Nanobody mutations against the ParE protein of Sphingobacteriaceae

The target is the plasmid stabilization system protein ParE from Sphingobacteriaceae, possibly a single domain of it. The site is a helical surface together with a short strand near the N-terminus, and the binder is a nanobody. Structures and binding outcomes here all come from computation, and none has been checked in an assay.

Target sequence: MSLPILWTDEAKETFDNTLIQIEHKWGTSSAAKFVSQANRTLNTITLQPYLFKASYTSNVRQAFITKQTSMFYEVHSTYIAVLFFWDNRQEPIL

Starting nanobody: QVQLVESGGGLVQVGGSLRLSCVVSGSINFVMSMGWYRQAPGKRREMVADIISRSFTRYAGSVKGRFTISRDNAKKTSYLQMNNVKPEDTGVYYCRLELYDDYWGQGTQVTVSS

Predicted structure:
């Protein structure tokens, strides 16, 4: 059985903010493409939860959605937590 | 697992209105986008409308200005308001949810009578 995917409130908020920014700059078609890429990444994670490396000191893993945007997540015994989305250009990554 | 339940289909007169609903159930706490597709006899299934995140919408050219998609995140429900319907709107309407997998409803028949 695959683990359920659960979103934190921060994940929902940062996802929405990312989409607003993409739509504003590049239009609704680009926002739709981002959603499709996020869904593909989530599908990959449900099949291979440990594919993306965790930080040496934490259980937080970074999945690249696009060159510009990452999704951070954790794998727990009974679920996968989507933690937040991050603009890779703003601050150093993990 | 995730299930989609459509409702609101039926017979409607040309120029009339109809509202379709799609409720998402299952072990999920967030839905990124929801959409409506339709298929007329002898035609390919086509996109009608989708709503991305909470507010960004896209429409097929043939329904712009007549149909409105909306969602209620608390109820995990999508609505398709069909106004000023035309005979070419006749078909089976499917709710689609794009998660880590594709989920489709069973479809609801809309028939526009002259």
């Amino acid at each position: 059985m695959s683990l359920p995917i659960l979103w934190t409130d921060e994940a929902k908020e940062t996802f929405d903010n990312t989409l607003i920014q993409i739509e504003h700059k590049w239009g609704t078609s680009s926002a739709a493409k981002f959603v499709s890429q996020a869904n593909r990444t989530l599908n990959t994670i449900t099949l291979q939860p440990y594919l993306f490396k965790a930080s040496y000191t934490s259980n937080v893993r970074q999945a690249f959605i696009t060159k510009q945007t990452s999704m951070f997540y954790e794998v727990h015994s009974t679920y996968i937590a989507v933690l937040f989305f991050w603009d890779n250009r703003q601050e150093p990554i993990l | 697992q995730v299930q989609l339940v459509e409702s609101g289909g039926g017979l409607v007169q040309v120029g009339g209105s109809l509202r379709l609903s799609c409720v998402v159930s299952g072990s999920i706490n967030f839905v990124m986008s929801m959409g409506w597709y339709r298929q007329a006899p002898g035609k390919r299934r086509e996109m009608v409308a989708d709503i991305i995140s909470r507010s960004f919408t896209r429409y097929a050219g043939s329904v712009k200005g007549r149909f409105t998609i909306s969602r209620d995140n608390a109820k995990k429900t999508s609505y398709l308001q069909m106004n000023n319907v035309k005979p070419e709107d006749t078909g089976v309407y499917y709710c689609r949810l794009e998660l880590y997998d594709d989920y489709w409803g069973q479809g609801t028949q809309v028939t526009v009578s002259s």

Residues are numbered sequentially along each chain, without an antibody numbering scheme. At the start, the binder's CDR1 lies by the target's Trp7, Lys12 and Phe15, CDR2 covers the helices from Asp16 to Ala32, and CDR3 reaches Ile5, Asn39 and Leu42.

The first mutant is F30L. In CDR1, Phe30 rests against the target's Trp7, Lys12 and Phe15. Relative to the starting design, predicted binding deteriorates sharply. No reliable bound arrangement emerges, which suggests that leucine's greasiness cannot replace a flat ring among these aromatic neighbors. Phe30 stays.

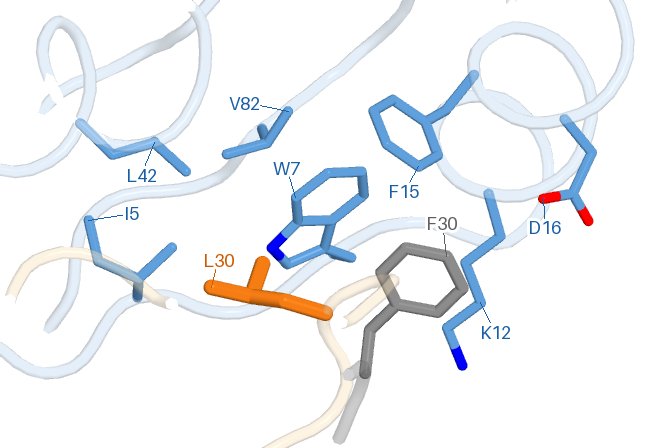
F30L laid onto the earlier design's pose, with the old side chain gray, the new one orange and target residues, including Trp7, Lys12 and Phe15, blue. In every panel, a dashed line is a polar contact in that particular model; only those that persist from model to model count as bonds in the text.

F56I changes a CDR2 ring that lies on the target's Leu19, Ile20 and Glu23. Against the starting design, it wins on predicted binding. Ile56 keeps Leu19 and Glu23 but loses Ile20, and the binder's Glu98 gains a hydrogen bond to the target's Asn39. A more compact hydrophobic side chain may sit more easily on this helix. This becomes the best design so far.

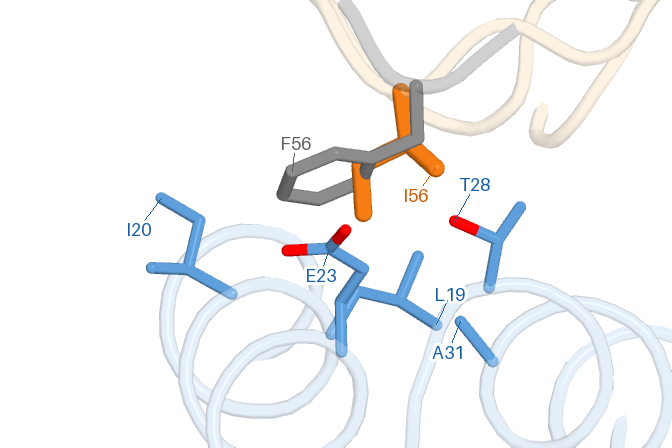
F56I beside the target's Leu19, Ile20 and Glu23.

S53L and Y100V come together. Ser53 hydrogen bonds to the target's Asp16 and touches Leu19, while Tyr100 lies against Ile5, Leu42 and Asn43 and hydrogen bonds with Ile5 and Asn39. There is reason to expect that the pair makes binding much weaker. The mutant finds no convincing placement and is dropped. Leucine may crowd the helix, or valine may suit the CDR3 loop poorly, but the effects cannot be separated.

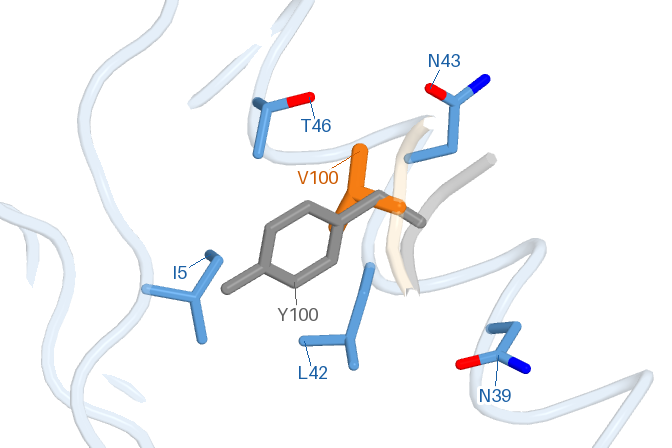
Y100V near the target's Ile5, Asn39, Leu42 and Asn43.

The next mutant combines S33L and E98N. Ser33 only grazes the target's Val35, whereas Glu98 contacts Val35 and Asn39 and hydrogen bonds to Ser36 and Asn39. As a variant of the best design so far, it is predicted to be an equally effective binder. Leu33 now leans on Val35, and Asn98 retains only the bond to Asn39. The gain and loss may cancel, and neither mutation is kept.

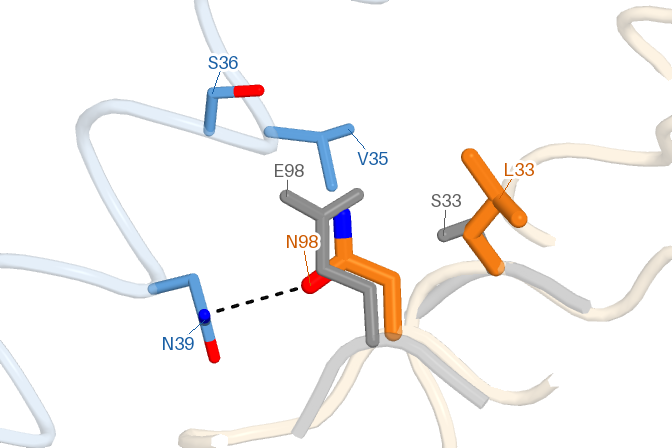
E98N and S33L with the target's Val35, Ser36 and Asn39.

F30V and I56A shrink the side chains that meet the target's Trp7, Lys12 and Phe15 and its Leu19 and Glu23, respectively. With both, the binder is expected to bind far less avidly. The modelled complex is unreliable, and the pair is discarded. Losing the ring could be enough, given F30L, so the cost of Ala56 is unknown.

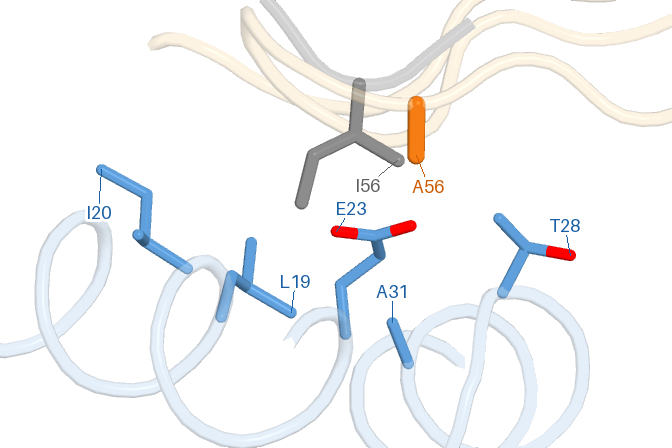
I56A near the target's Leu19, Ile20 and Glu23.

F30Y adds a hydroxyl to the ring that sits against the target's Trp7, Lys12 and Phe15. Relative to the best design so far, predicted binding persists about unchanged. Tyr30 holds all these contacts and adds a hydrogen bond to the target's Asp16. The aromatic ring seems to be what matters, and Phe30 is retained.

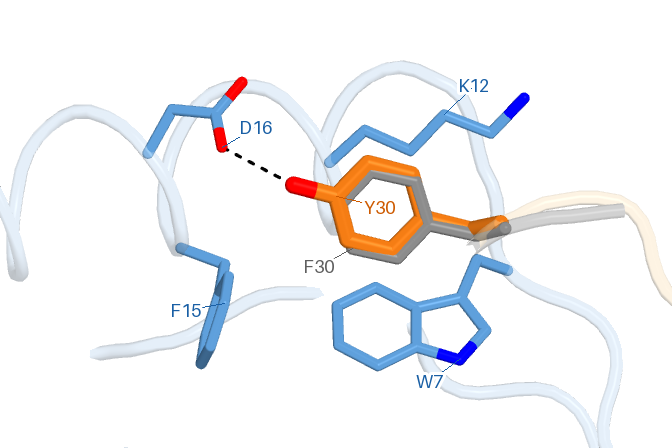
F30Y among the target's Trp7, Lys12, Phe15 and Asp16.

Y100N removes the CDR3 ring that covers the target's Ile5, Leu42 and Asn43 and hydrogen bonds to the Ile5 backbone. Against the best design so far, it roughly ties on computed binding. Asn100 only brushes these residues, along with Asn39 and Thr46. The contacts do not explain why so much can be lost at so little cost. Tyr100 stays, though it appears dispensable.

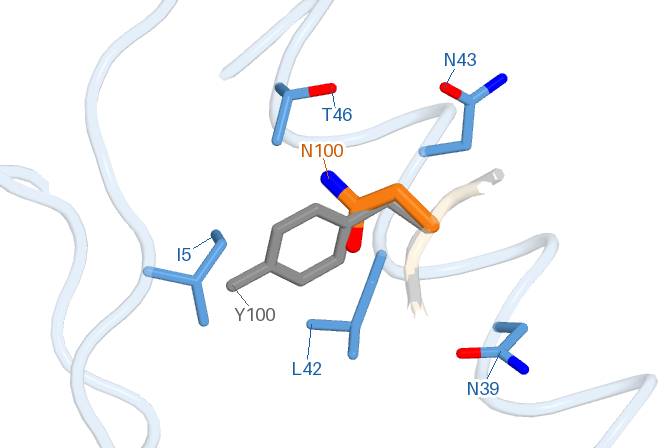
Y100N with the target's Ile5, Asn39, Leu42, Asn43 and Thr46.

R54K and R58G both alter CDR2, where Arg54 forms a salt bridge with the target's Asp16 and Arg58 rests on Thr28. There is reason to expect that they make binding much weaker. No trustworthy complex is found, and both are set aside. Lysine preserves the charge, so suspicion falls more on glycine, which removes a side chain and may loosen the backbone, but this is untested.

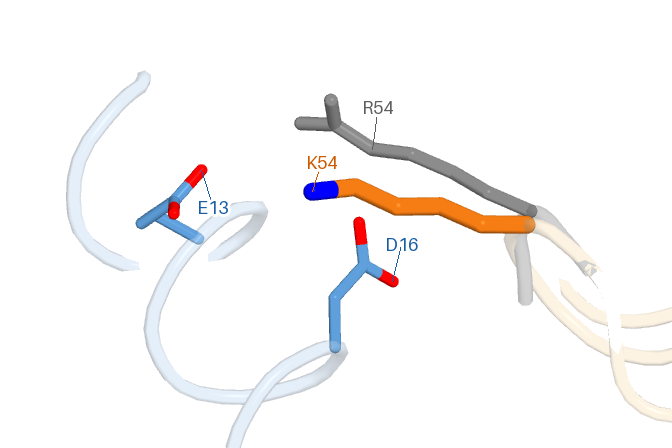
R54K near the target's Glu13 and Asp16.

R54N, on its own, neutralizes the arginine paired with the target's Asp16. The mutant is predicted to be about as effective a binder as the best design so far. Asn54 hardly reaches Asp16, and the binder's Glu98 loses its hydrogen bond to the target's Asn39. The salt bridge seems to be worth little, perhaps because water competes for both charges. The mutation is not adopted.

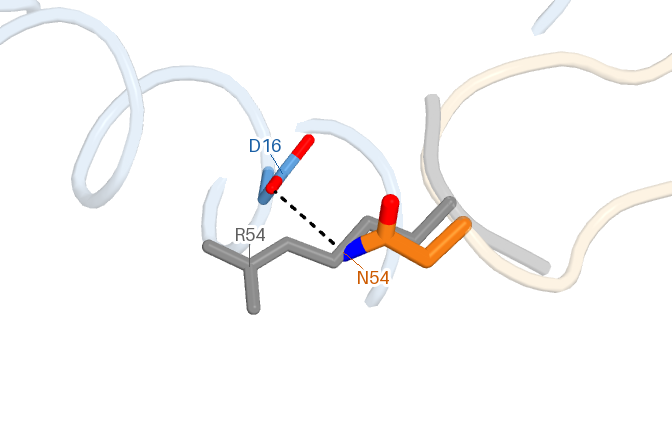
R54N beside the target's Asp16.

I56N and L99F replace Ile56, which contacts the target's Leu19 and Glu23, and Leu99, which skims Asn39. With these mutations, the binder is predicted to bind much less avidly. Its position on the target is uncertain, and the mutant is dropped. A polar amide against Leu19 or extra bulk in CDR3 could be responsible.

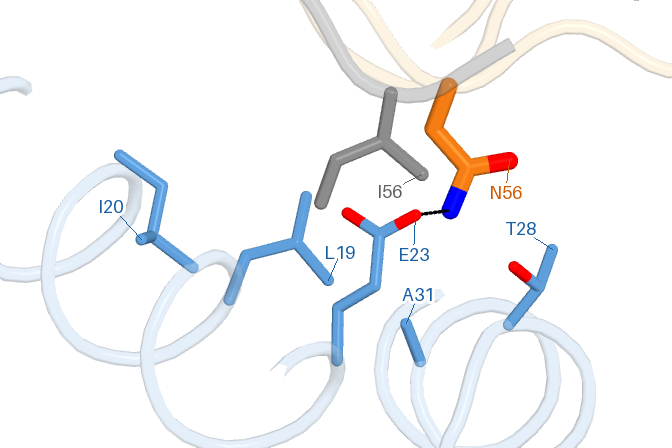
I56N near the target's Leu19, Ile20 and Glu23.

I52E is paired with R54H. Ile52 sits against the target's Leu19 and Ala32, and Arg54 bridges to Asp16. Relative to the best design so far, predicted binding deteriorates greatly. There is no dependable bound model, and neither mutation is kept. Since R54N was tolerated, a charge placed on a hydrophobic patch by Glu52 is the likelier cause, though histidine is not cleared.

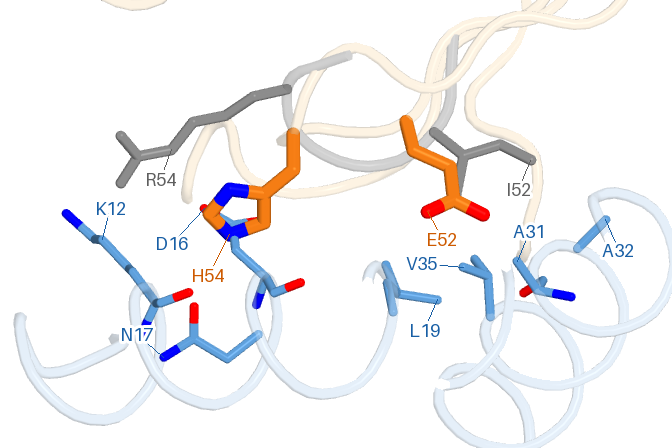
R54H and I52E laid onto the earlier design's pose, near the target's Asp16, Leu19 and Ala32.

I52L and D101Q change the residue on the target's Leu19 and Ala32 and a CDR3 aspartate with no steady contact. Against the best design so far, the pair wins on modelled binding. Leu52 shifts to the target's Ala31 and Ala32, and the Gln101 backbone hydrogen bonds to Asn39. The binder's Met32 gains contact with the target's Ala38, while Glu98 lets go of Asn39. Better hydrophobic fit or the removed charge may help, and both mutations are carried forward.

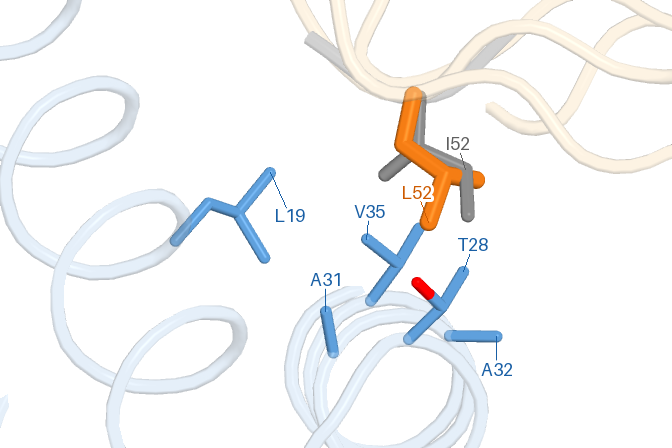
I52L with the target's Leu19, Ala31, Ala32 and Val35.

I56V and R58E alter Ile56, on the target's Leu19 and Glu23, and Arg58, now on Thr28 and Ala32. There is reason to expect that they make binding weaker. Val56 keeps its contacts and adds Ile20, but Glu58 touches only Thr28. The binder's Ser53 and Arg54 also lose packing against the target's Phe15 and Asp16, respectively. CDR2 may sit less snugly, through either mutation, and both are rejected.

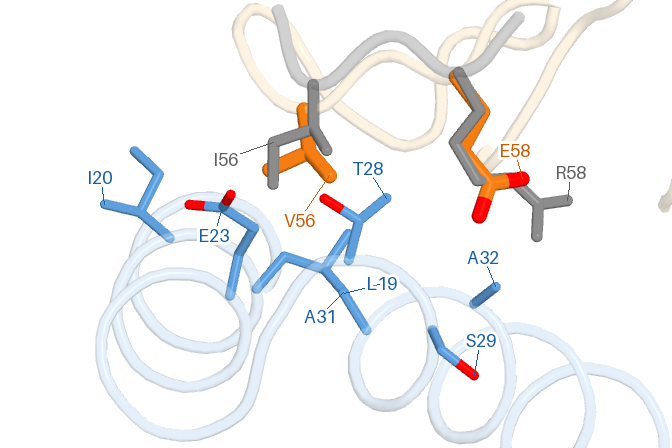
I56V and R58E near the target's Leu19, Ile20, Glu23, Thr28 and Ala32.

R54E reverses the charge that pairs with the target's Asp16. As a variant of the best design so far, it is predicted to be about an equally effective binder. Glu54 has no lasting contact, and the binder's Ser53 loses its hold on the target's Phe15 and Asp16. Arg54 stays, but these polar contacts again appear to contribute little.

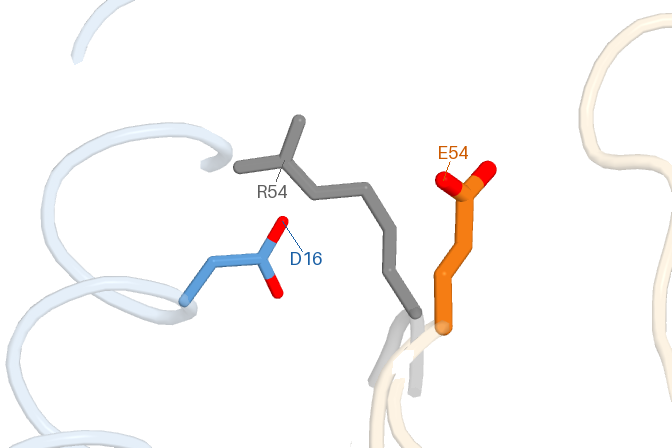
R54E beside the target's Asp16.

S53G removes a side chain that touches the target's Phe15 and Asp16 and hydrogen bonds to the latter. With it, the binder is predicted to bind more avidly. Gly53 makes only faint contact with Phe15, Asp16 and Leu19, so added contacts cannot explain the gain. Glycine may relieve crowding or ease the turn of the loop. This is now the best design so far.

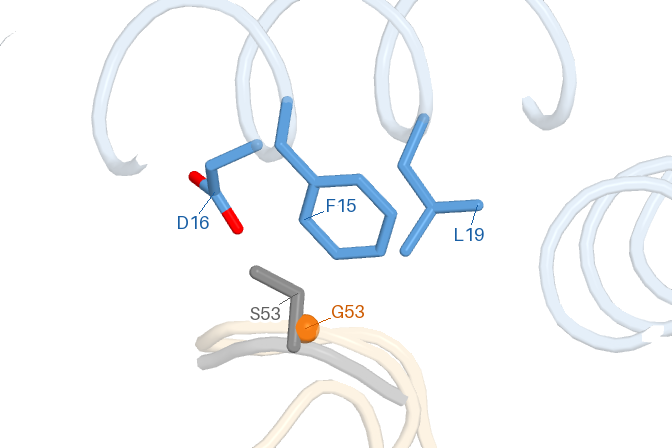
S53G with the target's Phe15, Asp16 and Leu19.

F30Y is tried in this new background, where Phe30 still meets the target's Trp7, Lys12 and Phe15. Relative to the best design so far, predicted binding is essentially unchanged. Tyr30 again preserves the packing and bonds to the target's Asp16, which may merely repay the water its hydroxyl gives up. Phe30 remains.

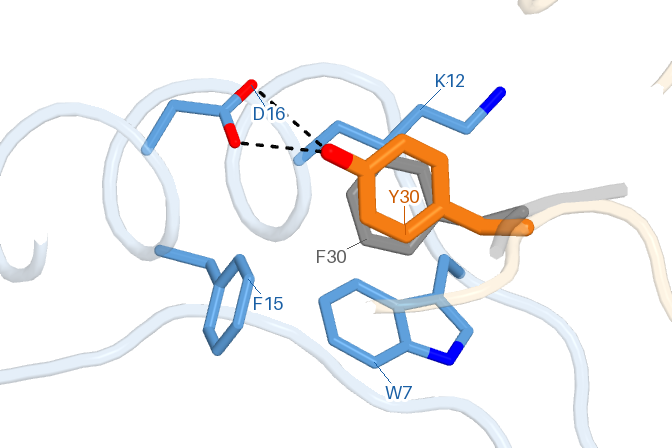
F30Y with the target's Trp7, Lys12, Phe15 and Asp16.

N29D and M32L both fall in CDR1. Asn29 touches the target's Leu6 and Trp7 and hydrogen bonds with Trp7 and Lys12, while Met32 lies among Trp7, Phe15, Ala38, Asn39 and Leu42. Against the best design so far, the pair wins on predicted binding. Asp29 keeps the bond to the Trp7 backbone and forms a salt bridge with Lys12, and Leu32 holds all of methionine's contacts except Trp7. Elsewhere, the binder's Arg54 and Ile56 gain the target's Lys12 and Ile20, respectively, and Tyr100 loses Asn43. The charge pair or the less flexible leucine could be helping, and both are kept.

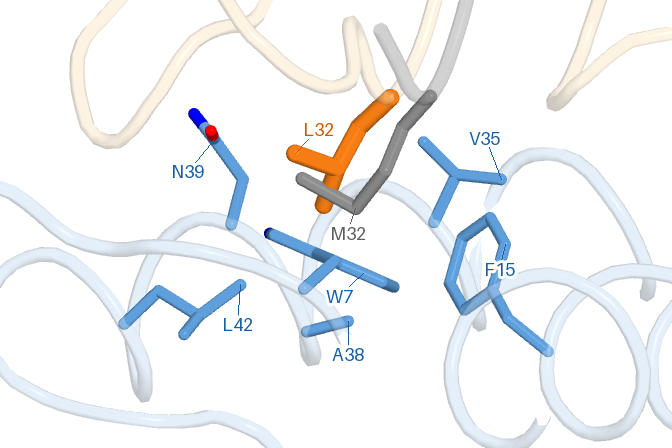
M32L among the target's Trp7, Phe15, Ala38, Asn39 and Leu42.

This mutant is the best design overall, carrying N29D, M32L, I52L, S53G, F56I and D101Q. It is predicted to bind far better than the starting nanobody, with a confidently modelled interface.

Final nanobody: QVQLVESGGGLVQVGGSLRLSCVVSGSIDFVLSMGWYRQAPGKRREMVADILGRSITRYAGSVKGRFTISRDNAKKTSYLQMNNVKPEDTGVYYCRLELYQDYWGQGTQVTVSS

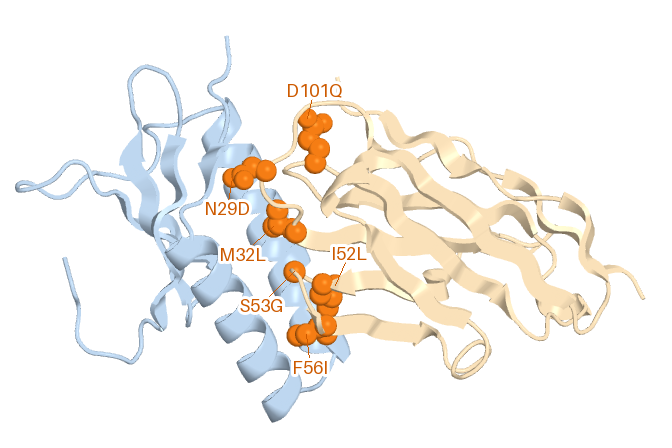
The whole final complex, with the target pale blue, the binder pale orange and side chains that differ from the start as orange spheres.

Against this target, the predictions favor an aromatic ring at binder position 30, facing the target's Trp7, Lys12 and Phe15. They also favor aliphatic side chains on the helices: isoleucine at 56 over Leu19 and Ile20, leucine at 52 by Ala31 and Ala32, and leucine at 32 between Phe15 and Leu42. Position 53 does best as glycine. Aspartate at 29, by the target's Lys12, and glutamine at 101, whose backbone joins the CDR3 bonds to Asn39, complete the design, though these and both leucines were only tested in pairs. The binder's Arg54 and Tyr100 look important but each accepts asparagine at little predicted cost.

The clearest thing to avoid is an aliphatic replacement for the ring at 30. Paired mutations also warn, less firmly, against charge at 52, bulk at 53 or 99, small or polar residues at 56, and replacing Arg58.